Nanobody side chains against a mussel lectin domain

A phenylalanine in a surface loop, next to a leucine, gives this site a distinctive greasy patch, with polar loops and a helical stretch nearby. The target is a C-type lectin domain-containing protein from the mussel Mytilus, and the binder is a nanobody. All structures here are computed, and each outcome comes from comparing predicted interfaces, with nothing measured.

Target sequence: MFKYIRDLHDLNILIYTVNALAARMDSAKIVTLLLMISFFRGGLSRCDIGWVNENQSCYYFSRFSTNFYTALSFCKSVGGKLIEIDSRFEWNMIKRHVQGRRFPDFYIGLTDLFSEGDWQKATTLGRQTFLQWGNGQPDNAGNNQHCVQVYVSAMKFDDLWCHYDRHFICEK

Starting nanobody: EVQLVESGGGLVQAGGSLGLSCSASGLTFSEAIMGWYRQAPGKQREFVARITSAGKTFYADTVKGRFTISRDNAKNTVYLQMNSLKPEDTAVYYCSSINLFIGEYWGQGTLVTVSS

Predicted complex (target, then binder):
């Protein structure tokens, strides 16, 4: 009966609070209170099992490697997108998780397939200006390196061939 | 099912010209990035040309100025016009399609032989 006290404890606290307030209110106020509670619980952001909650977002760190296109379609199929690291804040947060997990090199949702040298978010094709290129990157490797990885040993962006297998991170 | 079918390959003399085409089915062609790759015997497949859904073109340095990629969205067809052909252009030429959320697909290839 008490094996699950931690999850039930949090739920019981909420139920007790709602019941105490509801006992002092008419039915219209009770409905309003329940709607507000549902709104705040929804605003606390809940991630699916196996996803990491950070700053109102959920992140899935892949357990396998694949090419860029399969990584894109996988993230979409689970209701998210291939990660788009477009701020210093998100970059620093991802670095902590990647280092803590010893996560391997991974794709991000950035490509120049549509305009060479113009690095665009895979989902919107909007230009991304937050770029963390390693020394000498992106320098070419010819016309076939239109995808971006994070090279984890240096924690820098590196361009690569989109068919190469890498881990990936979904965000939603 | 995505299918890409190349045609137009054959034997041509050095300095000559040849036009390839690739018919696509089973995909939203107007949204696809279309391309041509080639593979010479004993070598890895290499990029030749690419055309985006918006019609922007890219070429390998080895073919720039000699080859022209184009597309006809009404016919679901991509073309490669090859001019000033050299023996080193001898290869199996593959059509490719990329829809970011569907994946990348290849044709069976068409052989181009440039004789000296």
């Amino acid at each position: 009966m008490f094996k699950y006290i931690r999850d039930l404890h949090d739920l019981n606290i909420l139920i007790y609070t709602v019941n105490a307030l509801a006992a002092r209110m008419d039915s219209a106020k009770i409905v309003t209170l329940l709607l507000m509670i549902s709104f705040f619980r929804g605003g606390l952001s809940r991630c699916d099992i196996g996803w990491v909650n950070e700053n109102q977002s959920c992140y899935y760190f892949s357990r396998f490697s694949t090419n860029f296109y399969t990584a894109l379609s996988f993230c979409k199929s689970v209701g998210g997108k291939l990660i788009e690291i477009d701020s210093r804040f998100e970059w620093n947060m991802i670095k902590r998780h990647v280092q803590g997990r010893r996560f391997p090199d991974f794709y991000i949702g950035l490509t120049d397939l549509f305009s060479e040298g113009d690095w665009q978010k895979a989902t919107t094709l909007g230009r991304q200006t937050f770029l963390q290129w390693g020394n000498g990157q992106p320098d070419n490797a010819g016309n076939n390196q239109h995808c971006v990885q994070v090279y984890v040993s240096a924690m820098k962006f590196d361009d690569l061939w989109c068919h190469y297998d890498r881990h990936f991170i979904c965000e939603k | 099912e995505v299918q890409l079918v190349e045609s137009g390959g054959g034997l041509v003399q050095a300095g000559g010209s040849l036009g390839l085409s690739c018919s696509a089915s089973g995909l939203t062609f107007s949204e696809a990035i279309m391309g041509w790759y080639r593979q010479a015997p004993g070598k890895q497949r290499e990029f030749v040309a690419r055309i985006t859904s918006a019609g922007k073109t890219f070429y390998a340095d080895t073919v720039k100025g000699r080859f022209t990629i184009s597309r006809d969205n009404a016919k679901n067809t991509v073309y490669l016009q090859m001019n000033s052909l050299k023996p080193e252009d001898t290869a199996v030429y593959y059509c490719s399609s990329i829809n970011l959320f569907i994946g990348e697909y290849w044709g069976q290839g068409t052989l181009v032989t440039v004789s000296s």

Numbering is sequential along each chain, without an antibody scheme. Each step makes swaps in the working design, the best binder so far, and is compared with it.

Does swapping isoleucine 33 to leucine, in CDR1, make for a weaker binder? Yes, it is predicted to be weaker, and the swap is dropped. Ile33 rests against the target's Leu113 and Phe114, whereas the leucine variant has no reliable modelled position on the target. The two side chains are equally large and greasy, so branching shape probably matters here.

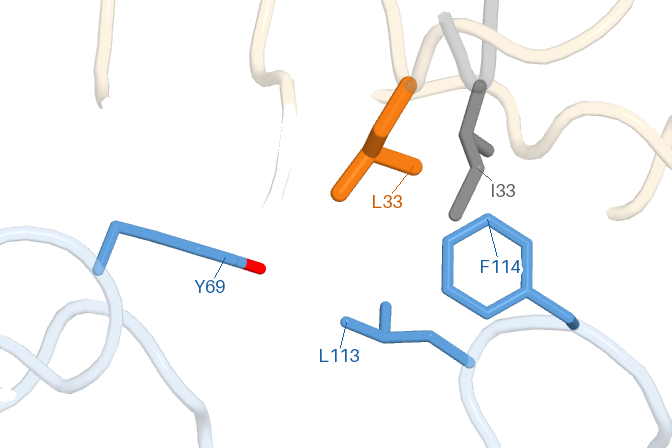
Isoleucine 33 to leucine near Tyr69, Leu113 and Phe114, with the old side chain gray, the new one orange and target residues blue. Dashes in these pictures mark polar contacts in a single prediction; the text follows the consensus of the predictions, so the two can differ.

How would you categorise leucine 100 to valine, in CDR3: affinity-enhancing, affinity-reducing or affinity-neutral? The prediction is affinity-reducing, so leucine stays. Leu100 lies against the target's Tyr69, Leu72 and Phe114, and with valine the binder cannot be placed confidently. One carbon shorter, valine may fail to span these hydrophobic residues.

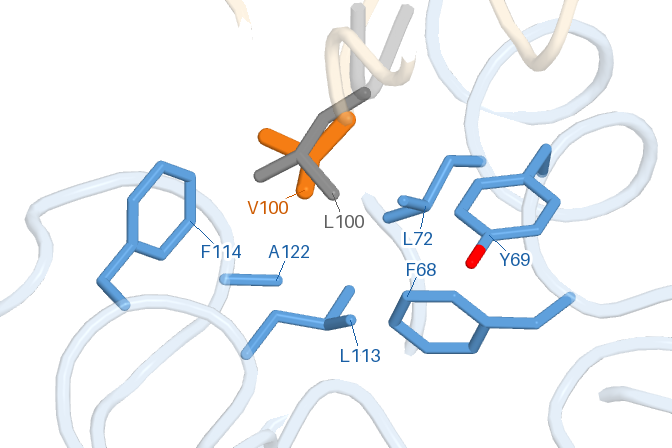
Leucine 100 to valine near the target's Tyr69, Leu72 and Phe114.

Would lysine 56 to glycine, with phenylalanine 101 to glutamate, be a gain or a loss for binding? Neither one is predicted, and the working design stands. In CDR2, glycine gives up the hydrogen bond from Lys56 to the target's Ser115. In CDR3, glutamate trades packing against the target's Leu72 and Lys76 for a salt bridge to that lysine. The changes may cancel, or each may matter little.

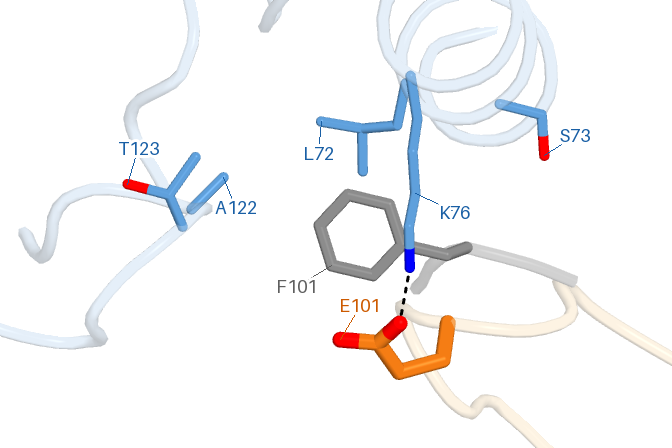
Phenylalanine 101 to glutamate near the target's Leu72, Ser73 and Lys76.

Might asparagine 99 to leucine, with leucine 100 to isoleucine, weaken binding? It is predicted to be stronger, in fact, and both CDR3 swaps enter the working design. Position 99 makes no lasting target contact either way. Ile100 keeps the target's Leu72 and Phe114 and exchanges Tyr69 for Phe68. Isoleucine may fit better, or Leu99 may help shape the loop, but this step cannot separate them.

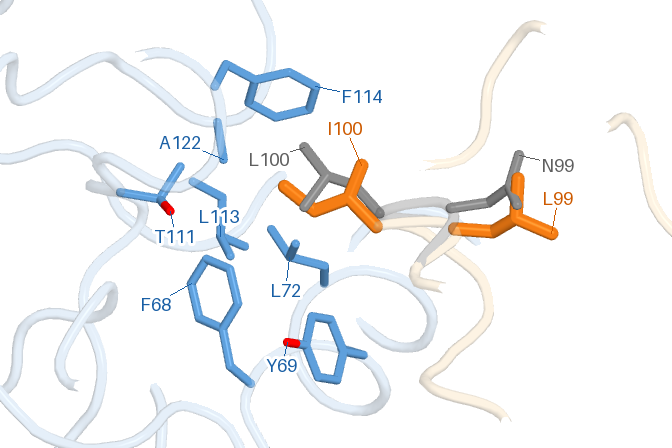
Asparagine 99 to leucine and leucine 100 to isoleucine near the target's Phe68, Leu72 and Phe114.

Is phenylalanine 58 to asparagine, in CDR2, affinity-enhancing, affinity-reducing or affinity-neutral? It is computed to be affinity-enhancing and is kept. Phe58 leans on the target's Ser115 and Glu116, while Asn58 both packs against Glu116 and hydrogen-bonds to it. A side chain that can donate a hydrogen bond plausibly suits this acidic neighbour better than a nonpolar ring.

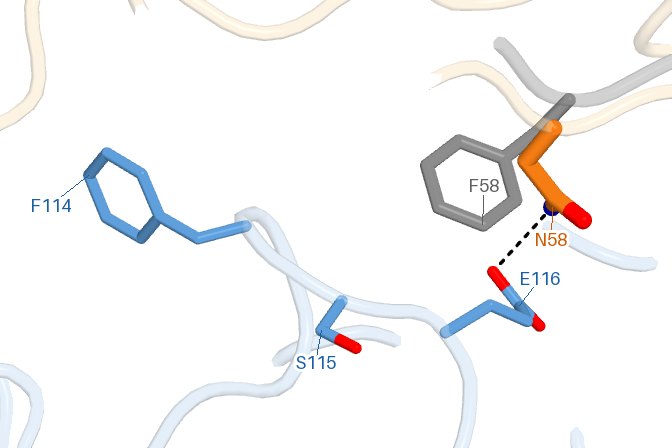
Phenylalanine 58 to asparagine near the target's Phe114, Ser115 and Glu116.

Would isoleucine 98 to tryptophan, with isoleucine 100 to phenylalanine, bring a gain or a loss? A large predicted loss, so both CDR3 isoleucines stay. Ile98 touches the target's Tyr69 and Leu113, and Ile100 nestles among Phe68, Leu72, Leu113 and Phe114. The variant finds no convincing docked arrangement. The rings may overcrowd this patch, though either one could be responsible.

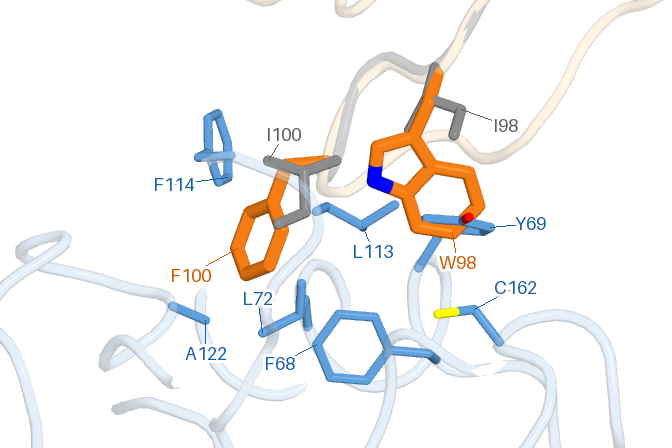
Isoleucine 98 to tryptophan and isoleucine 100 to phenylalanine, laid onto the earlier pose near the target's Tyr69, Leu72, Leu113 and Phe114.

Does glycine 103 to proline, in CDR3, leave a weaker binder? Yes, far weaker by prediction, and glycine stays. Gly103 only grazes the target's Tyr69, so lost contacts hardly explain why the variant's placement becomes uncertain. The loop may need a backbone shape that glycine allows, or there may be no room for a side chain.

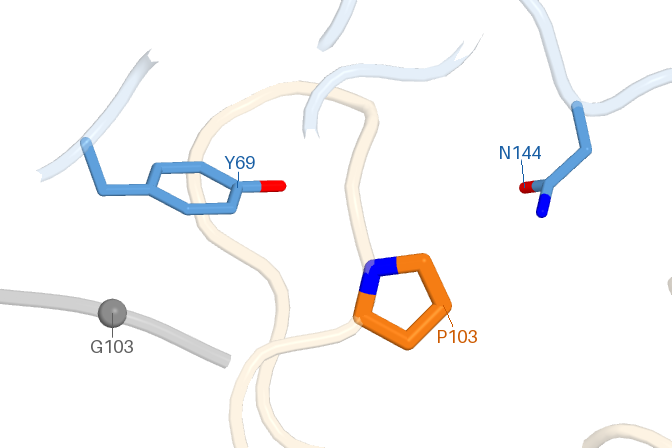
Glycine 103 to proline, laid onto the earlier pose near the target's Tyr69 and Asn144.

How would you class the effect on affinity of arginine 50 to asparagine with lysine 56 to glutamine? It is modelled as strongly affinity-reducing, and both CDR2 swaps are dropped. Arg50 forms a salt bridge with the target's Glu116 and a hydrogen bond with His146, while Lys56 bonds to Ser115. With both positive charges gone, no dependable complex emerges. Arginine is the likelier cause, since an earlier pair removed Lys56 without net harm, but that is an inference.

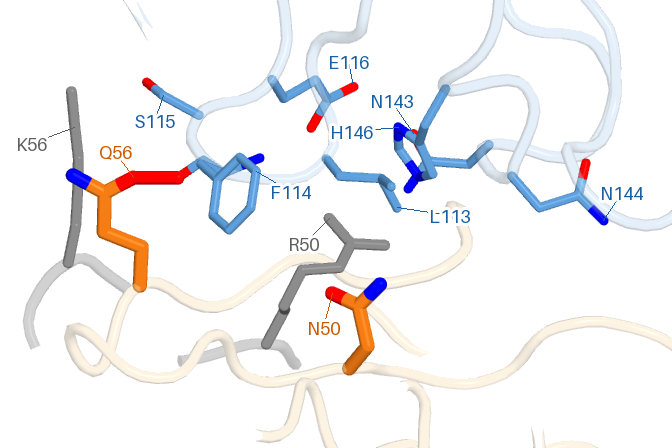
Arginine 50 to asparagine and lysine 56 to glutamine near the target's Ser115, Glu116 and His146.

Is glutamate 104 to isoleucine, in CDR3, a gain or a loss? A large loss is predicted, so glutamate remains. Glu104 lies against the target's Tyr69 and hydrogen-bonds to it. Isoleucine's side chain cannot make that bond, which may be why the variant has no well-defined place on the target.

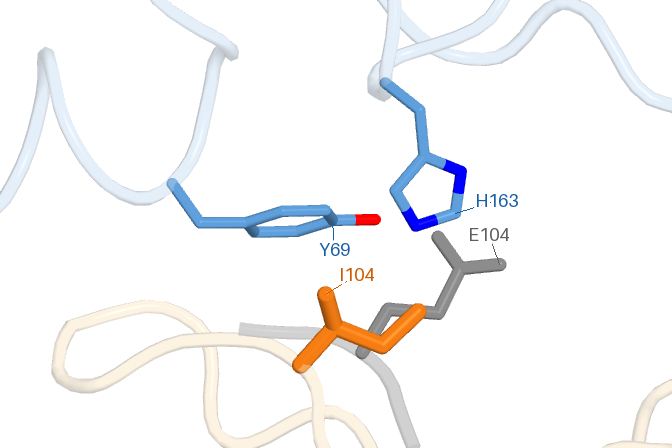
Glutamate 104 to isoleucine near the target's Tyr69 and His163.

Would asparagine 58 to serine, with glycine 103 to asparagine, weaken the binder? Yes, it is predicted to be much weaker, and neither swap is kept. Asn58 bonds to the target's Glu116 and Gly103 brushes Tyr69, but the variant cannot be docked with confidence. Serine may be too short to reach Glu116, although losing the glycine could be enough by itself.

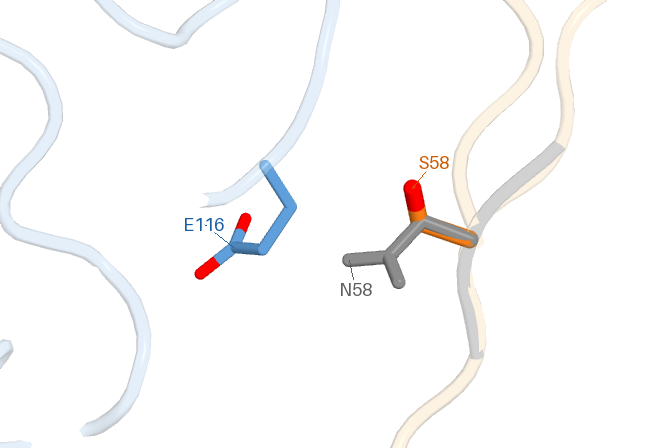
Asparagine 58 to serine, laid onto the earlier pose near the target's Glu116.

Does phenylalanine 101 to tyrosine count as affinity-enhancing, affinity-reducing or affinity-neutral? The prediction is affinity-enhancing, and Tyr101 joins the working design. The ring still packs against the target's Leu72 and Lys76 and now reaches Ser73 too. The added hydroxyl may suit this partly polar helical surface, although no new hydrogen bond appears.

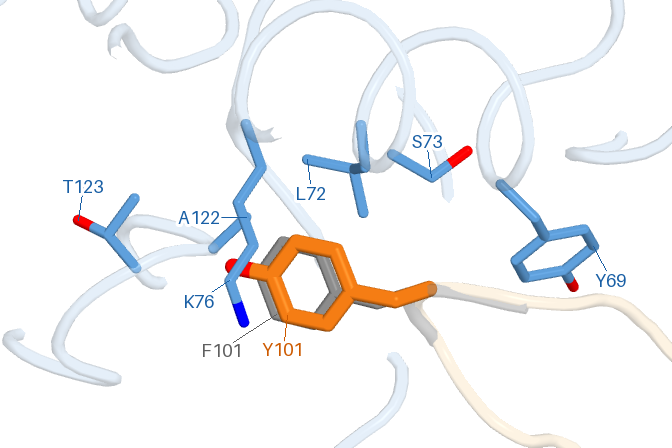
Phenylalanine 101 to tyrosine near the target's Leu72, Ser73 and Lys76.

Would glutamate 104 to aspartate be a gain or a loss? A predicted loss, so glutamate stays. Asp104 keeps the hydrogen bond to the target's Tyr69 and adds one to His163. Elsewhere, new contacts form, including a bond from the binder's Gln44 to the target's Asn143. However, the binder's Ile33, Tyr37 and Arg50 lose their respective contacts with the target's Leu113, Asn144 and His146. The shorter acid seems to shift the whole binder, so a local gain can mislead.

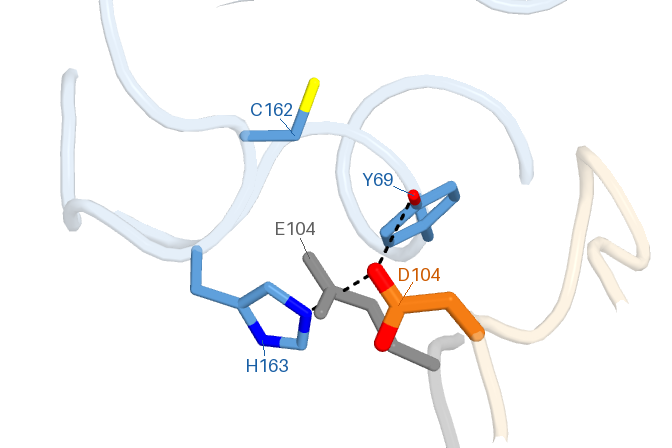
Glutamate 104 to aspartate near the target's Tyr69 and His163.

Is the binder weaker with arginine 50 to methionine and glutamate 104 to asparagine? Yes, far weaker in the prediction, and both swaps are discarded. Methionine cannot reproduce the salt bridge from Arg50 to the target's Glu116, and asparagine shortens and neutralises the partner of the target's Tyr69. The modelled placement becomes unreliable, and either swap could account for it.

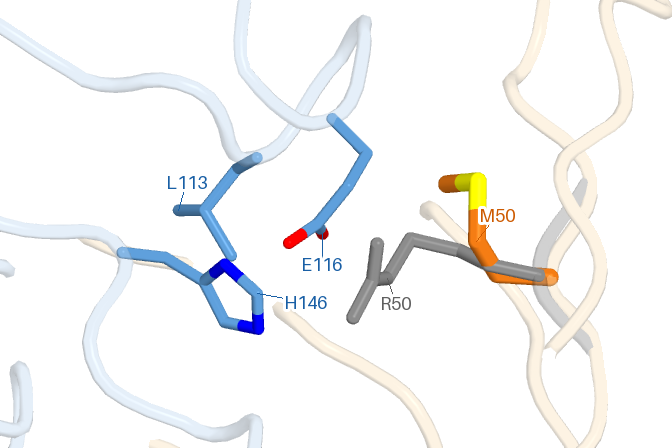
Arginine 50 to methionine, laid onto the earlier pose near the target's Leu113, Glu116 and His146.

How would you categorise threonine 52 to alanine with asparagine 58 to histidine? The pair is computed to be affinity-enhancing, and both CDR2 swaps are carried forward. Ala52 packs against the target's Phe114, as threonine does. Asn58 by now only skims the target's Phe114, Ser115 and Glu116, whereas His58 rests on Glu116 and hydrogen-bonds to Asn143. Linking these loop segments may help, though alanine's share is unknown.

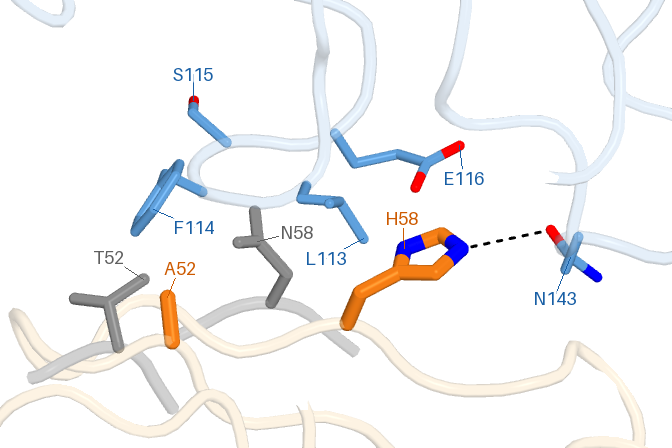
Threonine 52 to alanine and asparagine 58 to histidine near the target's Phe114, Glu116 and Asn143.

Would arginine 50 to tyrosine, with tyrosine 101 to serine, be a gain or a loss? A large predicted loss, leaving the working design unchanged. Arg50 ties together the target's Glu116, His146 and Asn143 backbone, while Tyr101 covers Leu72 and Lys76. The variant has no trustworthy bound arrangement, perhaps through losing the charge, the ring at 101, or both.

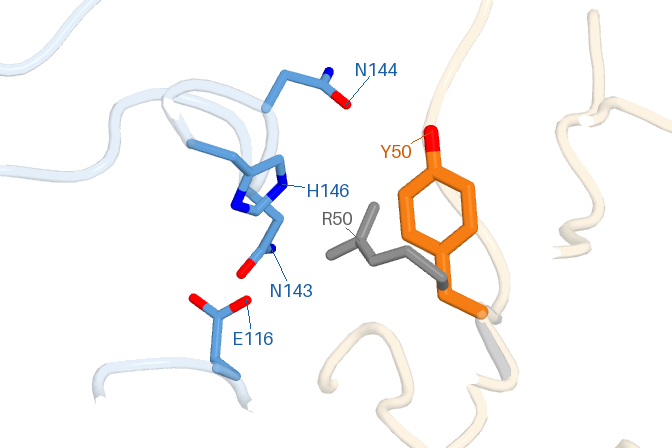
Arginine 50 to tyrosine, laid onto the earlier pose near the target's Glu116, Asn143 and His146.

Does glycine 103 to histidine give a weaker binder? Yes, a much weaker one is predicted, and glycine is retained. Its slight touch on the target's Tyr69 again explains little, yet the variant fails to settle into a clear position. Histidine and proline differ so much that the likely problem is having any side chain here.

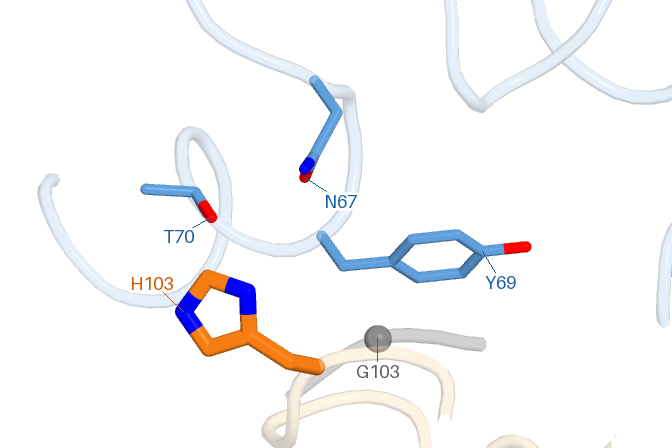
Glycine 103 to histidine near the target's Asn67, Tyr69 and Thr70.

Is isoleucine 98 to threonine, with tyrosine 101 to phenylalanine, affinity-enhancing, affinity-reducing or affinity-neutral? It is predicted to be affinity-reducing, and neither swap stays. Thr98 keeps the target's Tyr69 but loses Leu113, which the binder's Ile100 picks up. Phe101 contacts the target's Leu72 and Lys76 just as tyrosine does. Poorer hydrophobic cover at 98 may contribute, as may undoing the earlier gain at 101.

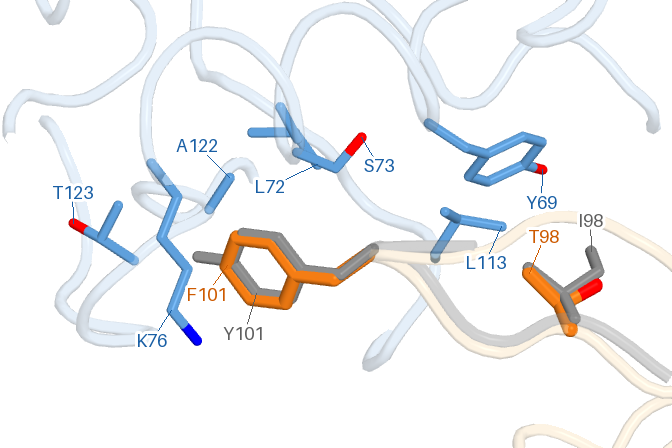
Isoleucine 98 to threonine and tyrosine 101 to phenylalanine near the target's Tyr69, Leu72, Lys76 and Leu113.

The best design overall carries Ala52, His58, Leu99, Ile100 and Tyr101. It is predicted to bind far better than the starting nanobody, although confidence in its interface is only moderate.

Its sequence: EVQLVESGGGLVQAGGSLGLSCSASGLTFSEAIMGWYRQAPGKQREFVARIASAGKTHYADTVKGRFTISRDNAKNTVYLQMNSLKPEDTAVYYCSSILIYIGEYWGQGTLVTVSS

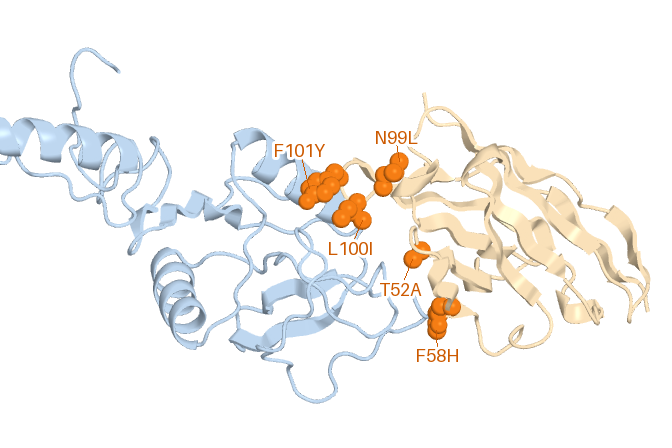
The whole final complex, with the target pale blue, the binder pale orange and side chains that differ from the start as orange spheres.

Against the target's Tyr69, Leu72, Leu113 and Phe114, the predictions favor medium-sized hydrophobic side chains: isoleucine at binder positions 33, 98 and 100, with alanine sufficient at 52. They favor tyrosine at 101 against the target's Leu72 and Lys76, and glutamate at 104 to bond with its Tyr69.

For the polar loops, they favor the long, positive Arg50 reaching the target's Glu116, Asn143 and His146, although it is never swapped alone, and a hydrogen-bonding residue such as histidine at 58. The binder's Lys56 adds a possibly dispensable bond to the target's Ser115, while framework residues Tyr37 and Phe47 meet the target's Asn144 and Asn143.

The predictions argue against replacing Gly103, putting leucine at 33 or valine at 100, enlarging 98 and 100 together into aromatics, and making 104 shorter or nonpolar.